Target, an IS982 family transposase from unclassified Hydrotalea: MHNIKTNFDKIVEVLKDILGEAVNEKGNFKRRGVVPRFSDIEVMALSFTAECLSIDSEHYLFSKLTSEYAVEFENIIGRRQYNDRRKFLFEKTE

Starting binder, a 126-residue nanobody: QVQLVESGGGLVQAGGSLRLSCAASGRILRILLDGWFRQAQGKEREFVATIITPGGTTYYTNSVKGRFTISRDDATNTVYLQMNSLKPEDTAIYYCAALVVLSPGRNRGKLASYYWGQGTQVTVSS

Folding the sequences together gives this model.
Amino acid sequence: MHNIKTNFDKIVEVLKDILGEAVNEKGNFKRRGVVPRFSDIEVMALSFTAECLSIDSEHYLFSKLTSEYAVEFENIIGRRQYNDRRKFLFEKTE
Amino acid sequence: QVQLVESGGGLVQAGGSLRLSCAASGRILRILLDGWFRQAQGKEREFVATIITPGGTTYYTNSVKGRFTISRDDATNTVYLQMNSLKPEDTAIYYCAALVVLSPGRNRGKLASYYWGQGTQVTVSS
Repeated sequence: MHNIKTNFDKIVEVLKDILGEAVNEKGNFKRRGVVPRFSDIEVMALSFTAECLSIDSEHYLFSKLTSEYAVEFENIIGRRQYNDRRKFLFEKTE
Repeated sequence: QVQLVESGGGLVQAGGSLRLSCAASGRILRILLDGWFRQAQGKEREFVATIITPGGTTYYTNSVKGRFTISRDDATNTVYLQMNSLKPEDTAIYYCAALVVLSPGRNRGKLASYYWGQGTQVTVSS
């Protein structure tokens, strides 16, 4: 059975391996401030999970997260915050 | 399955340049990110660079920033590492890696899988 949680967990591990030096132990790129409950690695992993499962709608993605995966994604942020962070993380920031 | 093949390694003098290539082949629906790692004799594998396919965002380990550039040709599923101002400490086997969404086949469904190339030797002499 392929599902959001299974793909997410696999991608988190791959991203930690690939980006290990670039992110801190909590999975965030270098920045000052409050440590987010949903890390930068997790934001990226959720985005790649949606791509992997051909989920093109953020509304649909979050509908599934809240209805079917609430326990697995207790640390999830709001959809708007996710969208803003995703756009920031995937835009070039030199 | 998916195969990653590196090329472009070799022997070069310090200060020189090399361009590594990694071509991905197989039943690939999509490549989500590509990366380069290296392993020097007797040391652990270390991250070098990655490029994330949506948006083309790049990340580099500190020791190569400003000298190495990762790029990607989506038409050929090929990722490149342009290595400039090479130093003897850059000597290593360089491996590419990719997070790949496989085309559905007889498998259960879409799952991202992580693949490694076989490696290409880069030797930088003084």

The site is largely hydrophobic and helical. Target Ile11, Val14, Ile18 and Leu19 form one stretch and Met44, Phe48 and Cys52 another, with acidic Asp17 and Glu51 alongside, while the backbone around target Phe90 offers hydrogen bonds. Numbering is sequential along each chain, with no antibody scheme. Nothing here is measured in a lab: structures and outcomes alike are computed. Each candidate is built on, and compared with, the best so far, called the working design.

Here is what I52H/Y59H does to this binder: it lowers predicted affinity. In CDR2, Ile52 lies against target Met44, Phe48 and Phe90, and Tyr59 against target Leu19 and Phe29. The candidate cannot be placed reliably, but histidine may be too polar for these surfaces.

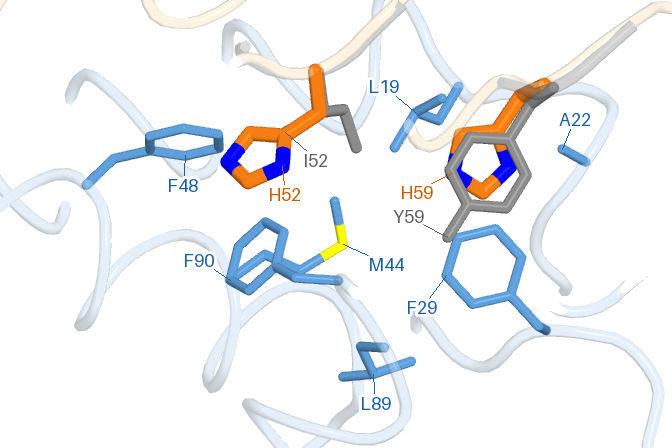
I52H/Y59H laid onto the earlier pose, with old side chains gray, new ones orange, and target residues, including Phe29, Met44 and Phe90, blue. Throughout, dashed lines are the polar contacts of just the one model drawn; the description keeps to bonds found in a majority of the models.

Under I52P/K110S, the interface is predicted to become weaker. Proline shortens the side chain at binder position 52 and constrains the backbone, while serine lacks the reach with which CDR3 Lys110 touches target Cys52 and hydrogen-bonds to Ser54. Without a dependable pose, the cause stays open.

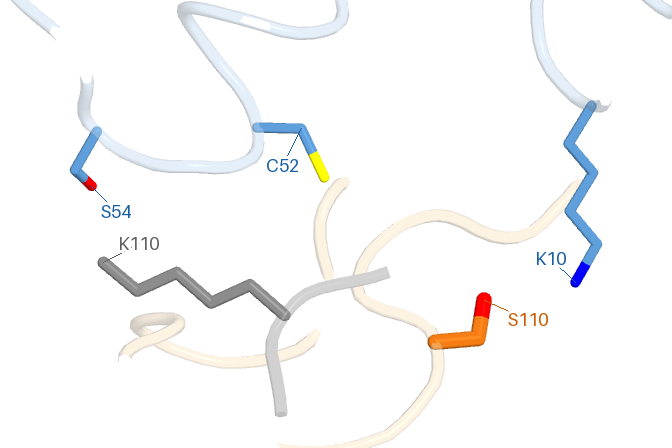
K110S laid onto the earlier pose, beside target Lys10, Cys52 and Ser54.

Given L33V/T57A, the candidate is expected to far surpass the working design in binding. CDR1 residue 33 keeps target Ile18 and trades Leu15 for Phe48. In CDR2, Thr57's hydrogen bonds to the target backbone give way to a main-chain bond between Ala57 and target Phe90, with packing along Phe90 to Lys92. Framework Phe47 also gains target Gly20 and Ala22. Smaller side chains may let the binder settle closer, and both mutations carry forward.

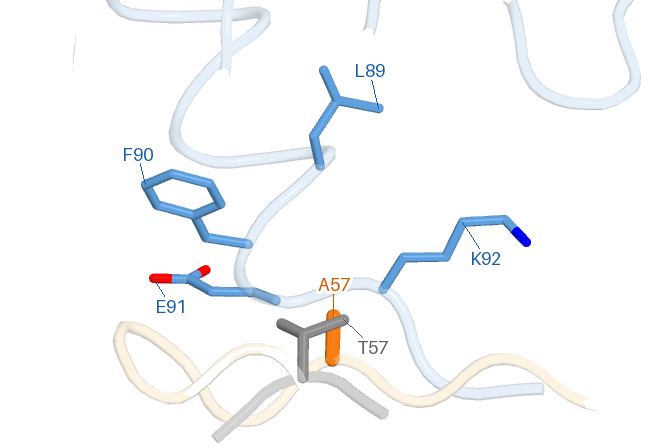
T57A beside target Leu89, Phe90, Glu91 and Lys92.

R30N/L99T is expected to weaken the complex greatly. Asparagine cannot keep the salt bridge from CDR1 Arg30 to target Glu51, and threonine brings a hydroxyl where CDR3 Leu99 rests on target Val14. Either could be costly, though the new pose is too uncertain to read.

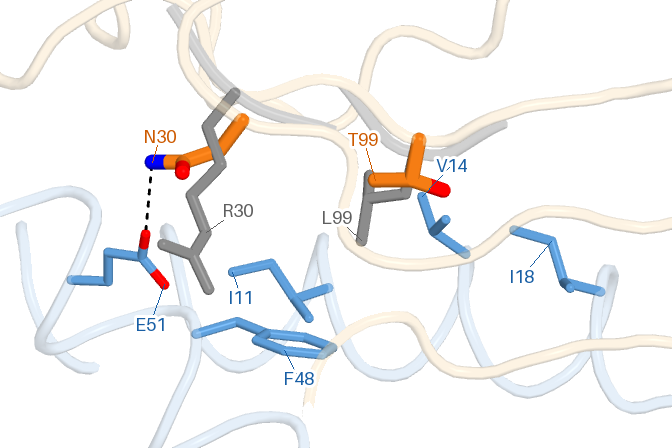
R30N/L99T with target Val14, Phe48 and Glu51.

With L32F/L99I, predicted binding roughly matches the working design's. CDR1 Phe32 extends beyond target Phe48 to Glu51 and Cys52, and binder Ile99 adds target Leu15 and Ile18, but binder Thr50 loses its hydrogen bond to the target backbone. The wider contact brings no clear gain, and neither mutation is kept.

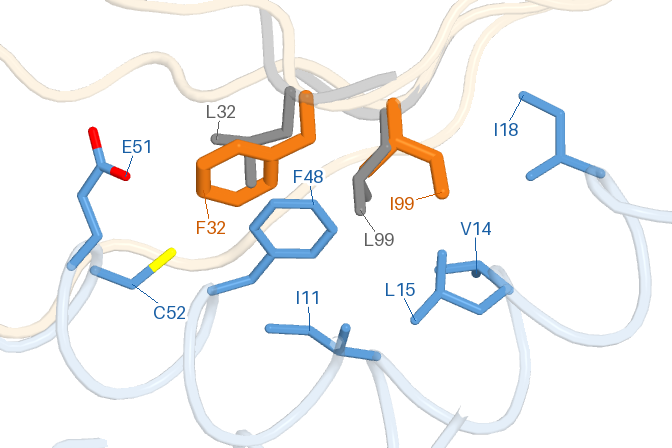
L32F/L99I among target Val14, Ile18, Phe48 and Cys52.

V101I raises this binder's predicted affinity. CDR3 Val101 only grazes target Cys52, whereas isoleucine sits against both Cys52 and Glu51. One extra carbon appears to fill a small gap, outweighing the loss of binder Thr50's hydrogen bond to target Ile18. The mutation joins the working design.

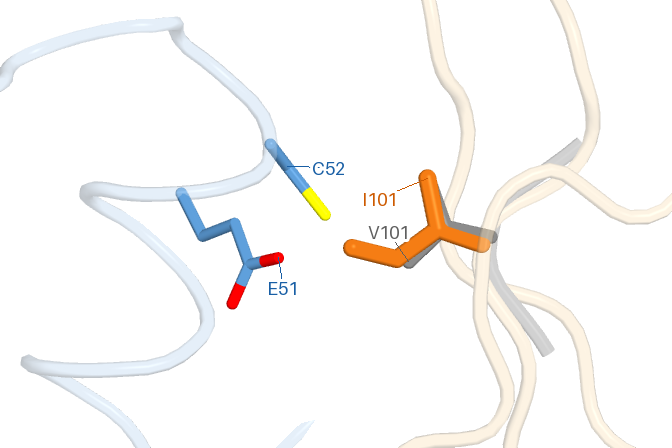
V101I beside target Glu51 and Cys52.

Under L32I/Y114W, the modelled interface becomes much weaker. Binder Leu32 rests on target Phe48, and CDR3 Tyr114 covers target Val14 and Ile18 while hydrogen-bonding to Asp17. Isoleucine branches nearer the backbone, and tryptophan is bulkier and lacks the hydroxyl. Either may fit poorly, but no trustworthy pose shows how.

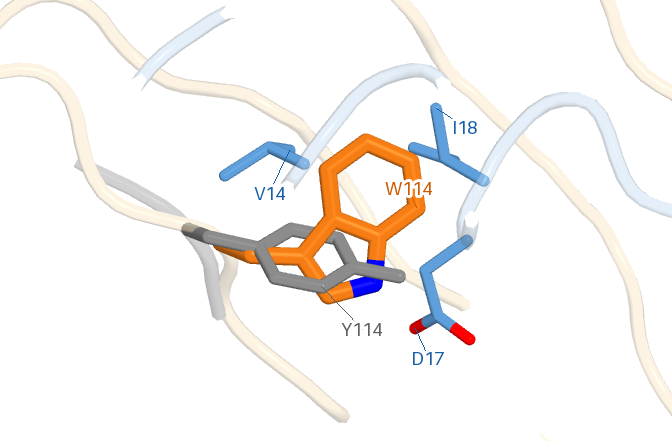
Y114W laid onto the earlier pose, beside target Val14, Asp17 and Ile18.

Given Y59F/L99I, binding is expected to fall far short of the working design's. Binder residue 59 loses its hydrogen bond to the backbone of target Leu89 and its contacts with Ala22 and Glu94, keeping only Phe29. Binder Ile99 gains target Leu15 and Ile18 but leaves Phe48. These shifts do not clearly explain so large a drop.

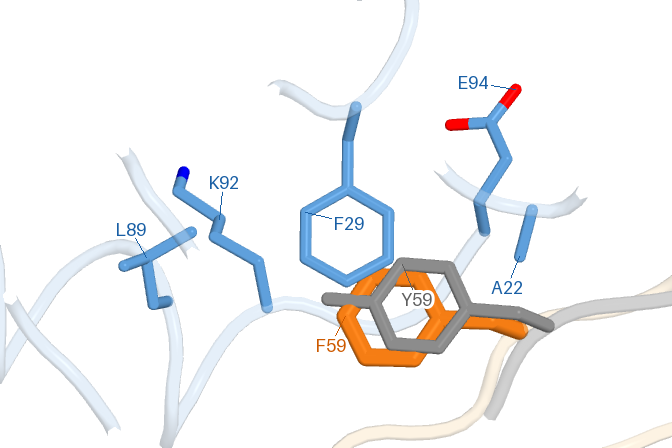
Y59F with target Ala22, Phe29, Leu89 and Glu94.

R108S/A112Y is expected to strengthen the complex. In CDR3, position 108 makes no lasting target contact before or after. Binder Ala112 touches target Ile11 and makes a backbone hydrogen bond to Lys10; tyrosine instead spans target Asn7, Ile11 and Cys52 and hydrogen-bonds to Asn7. Bridging these helices is the likelier source of the gain, though it is not tested alone. Both mutations carry forward.

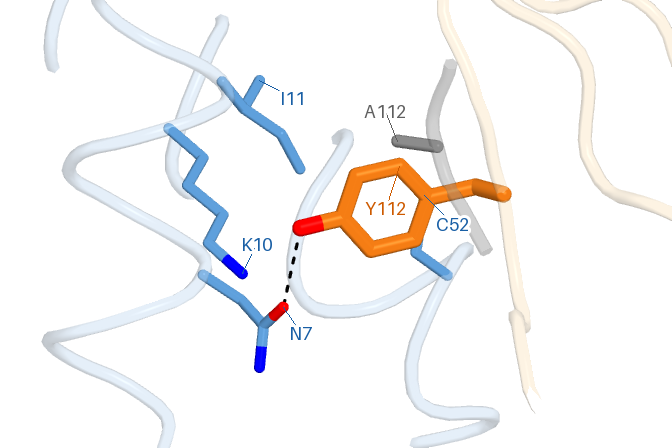
A112Y with target Asn7, Lys10, Ile11 and Cys52.

With G55M/L99Y, the candidate is predicted to underperform the working design by a wide margin. CDR2 Gly55 bonds to the backbone of target Lys92, but methionine finds no stable partner, and neighbouring Gly56 loses its bond to target Phe90. Binder Tyr99 trades target Phe48 for Ile11. The loop may need glycine's flexibility, or the ring may be too large.

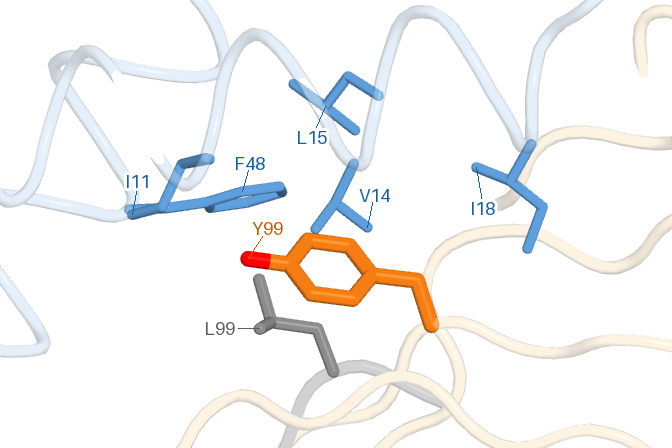
L99Y among target Ile11, Val14, Ile18 and Phe48.

I101Y sharply lowers predicted affinity. The binder's new tyrosine keeps target Cys52 but loses Glu51, while binder Leu32 also leaves Glu51 and framework Phe37 leaves target Asp17. Taken with V101I, this suggests a space that valine underfills, isoleucine suits and tyrosine overcrowds.

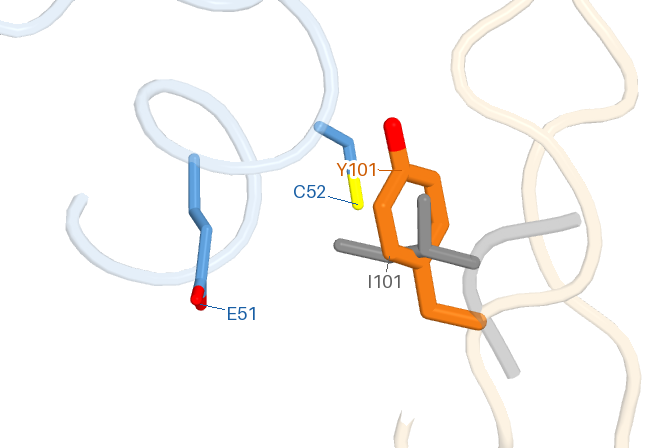
I101Y beside target Glu51 and Cys52.

Under A57L/Y112F, the interface is predicted to weaken. Binder Leu57 touches target Leu89 but gives up the main-chain bond to Phe90. Binder Phe112 retains the ring's packing, yet cannot hydrogen-bond to target Asn7. Either lost bond could contribute.

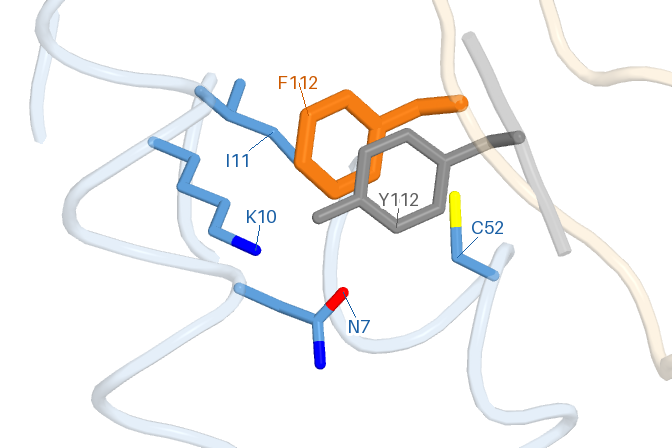
Y112F with target Asn7, Lys10, Ile11 and Cys52.

Given L32Y/A97F, the candidate is expected to bind far less well than the working design. Binder Tyr32 keeps target Phe48 but leaves Glu51 for Phe90 and a hydrogen bond to the Met44 backbone. CDR3 Phe97 presses on target Ile18, which alanine only brushed. Meanwhile, binder Val33 loses both target Ile18 and Phe48, so the added bulk may displace existing packing.

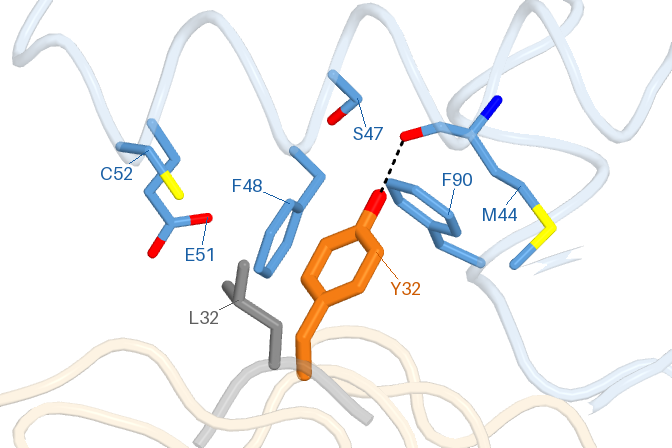
L32Y among target Met44, Phe48, Glu51 and Phe90.

A57W/Y112M is expected to leave the complex much weaker. Binder Trp57 leaves target Phe90 to bond with the Leu89 backbone and lean on Lys92. Binder Met112 keeps target Ile11 and Cys52 and adds Phe48, but loses Asn7. Bulk at 57 and the missing hydroxyl at 112 are again plausible causes that cannot be separated.

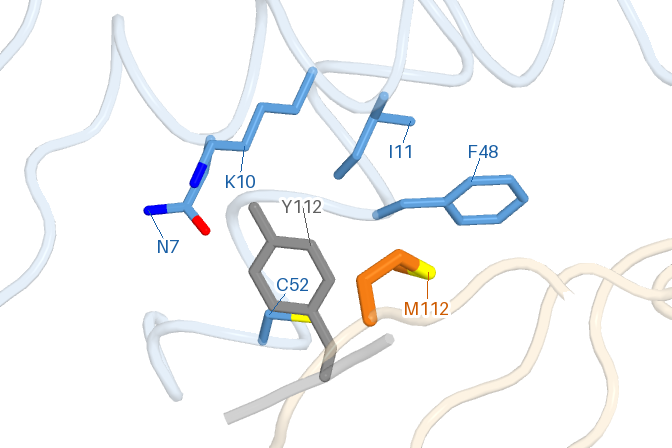
Y112M with target Asn7, Ile11, Phe48 and Cys52.

With L32I/Y114R, predicted binding trails the working design's by a long way. Binder Ile32 keeps target Phe48 but loses Glu51. Binder Arg114 preserves tyrosine's packing and forms a salt bridge with target Asp17, yet framework Phe37 and Phe47 lose target Asp17 and Ile18, respectively. Both replacements of Tyr114 come paired with L32I, so the cost could lie at either position.

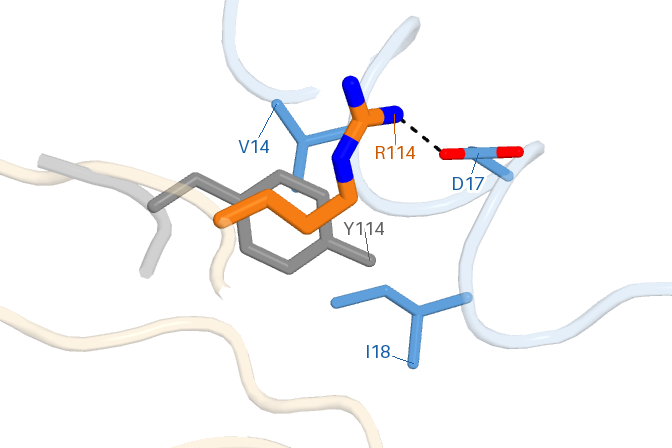
Y114R beside target Val14, Asp17 and Ile18.

R30K/Y59V keeps predicted affinity about the same. Binder Lys30 preserves the salt bridge to target Glu51. Binder Val59 keeps target Phe29, trades Leu19 for Ala22 and drops the hydrogen bond to Leu89, while binder Pro54 gains target Phe48 and Phe90, perhaps in compensation. That hydrogen bond therefore seems dispensable here. Neither mutation is kept.

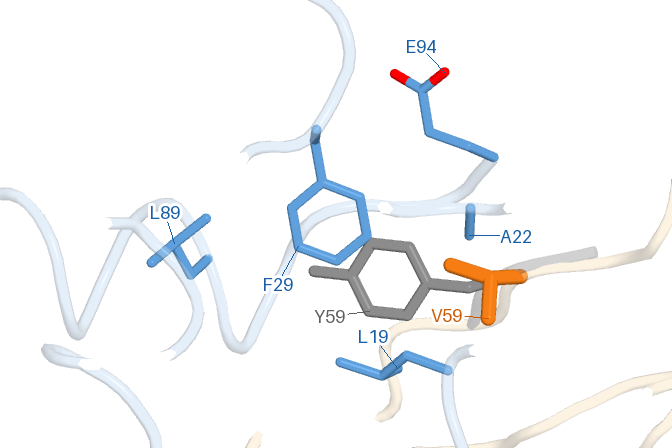
Y59V with target Leu19, Ala22, Phe29 and Leu89.

The best design overall carries L33V/T57A/V101I/R108S/A112Y. It is predicted to bind far better than the starting nanobody, with a confidently modelled interface.

Final binder: QVQLVESGGGLVQAGGSLRLSCAASGRILRILVDGWFRQAQGKEREFVATIITPGGATYYTNSVKGRFTISRDDATNTVYLQMNSLKPEDTAIYYCAALVILSPGRNSGKLYSYYWGQGTQVTVSS

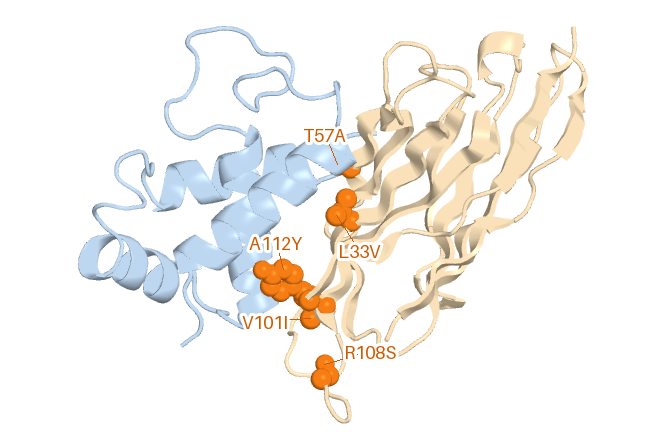
The whole final complex, target pale blue and binder pale orange, with the side chains that differ from the start as orange spheres.

The predictions favor close, moderately sized hydrophobic packing on this target. Binder Leu32, Val33 and Leu99 together cover target Val14, Ile18 and Phe48, with framework Phe37 and Phe47 also resting on Ile18, and binder Ile52 meets target Met44 and Phe90. Isoleucine at binder position 101, against target Glu51 and Cys52, is the only gain tested in isolation. In CDR2, small residues at 55 to 57 appear to let the main chain pair with that of target Phe90 and Lys92.

Around this core, the predictions favor a positive charge at binder position 30 for target Glu51 and a tyrosine at 112 reaching target Asn7. Binder Tyr114 is the safest choice beside target Asp17, and position 59 can cover target Phe29 with tyrosine or, alongside R30K, valine. The clearest thing to avoid in the binder is tyrosine at 101. Paired mutations also argue, less directly, against bulk at 55, 57 or 97, histidine or proline at 52, threonine or tyrosine at 99, and isoleucine or tyrosine at 32.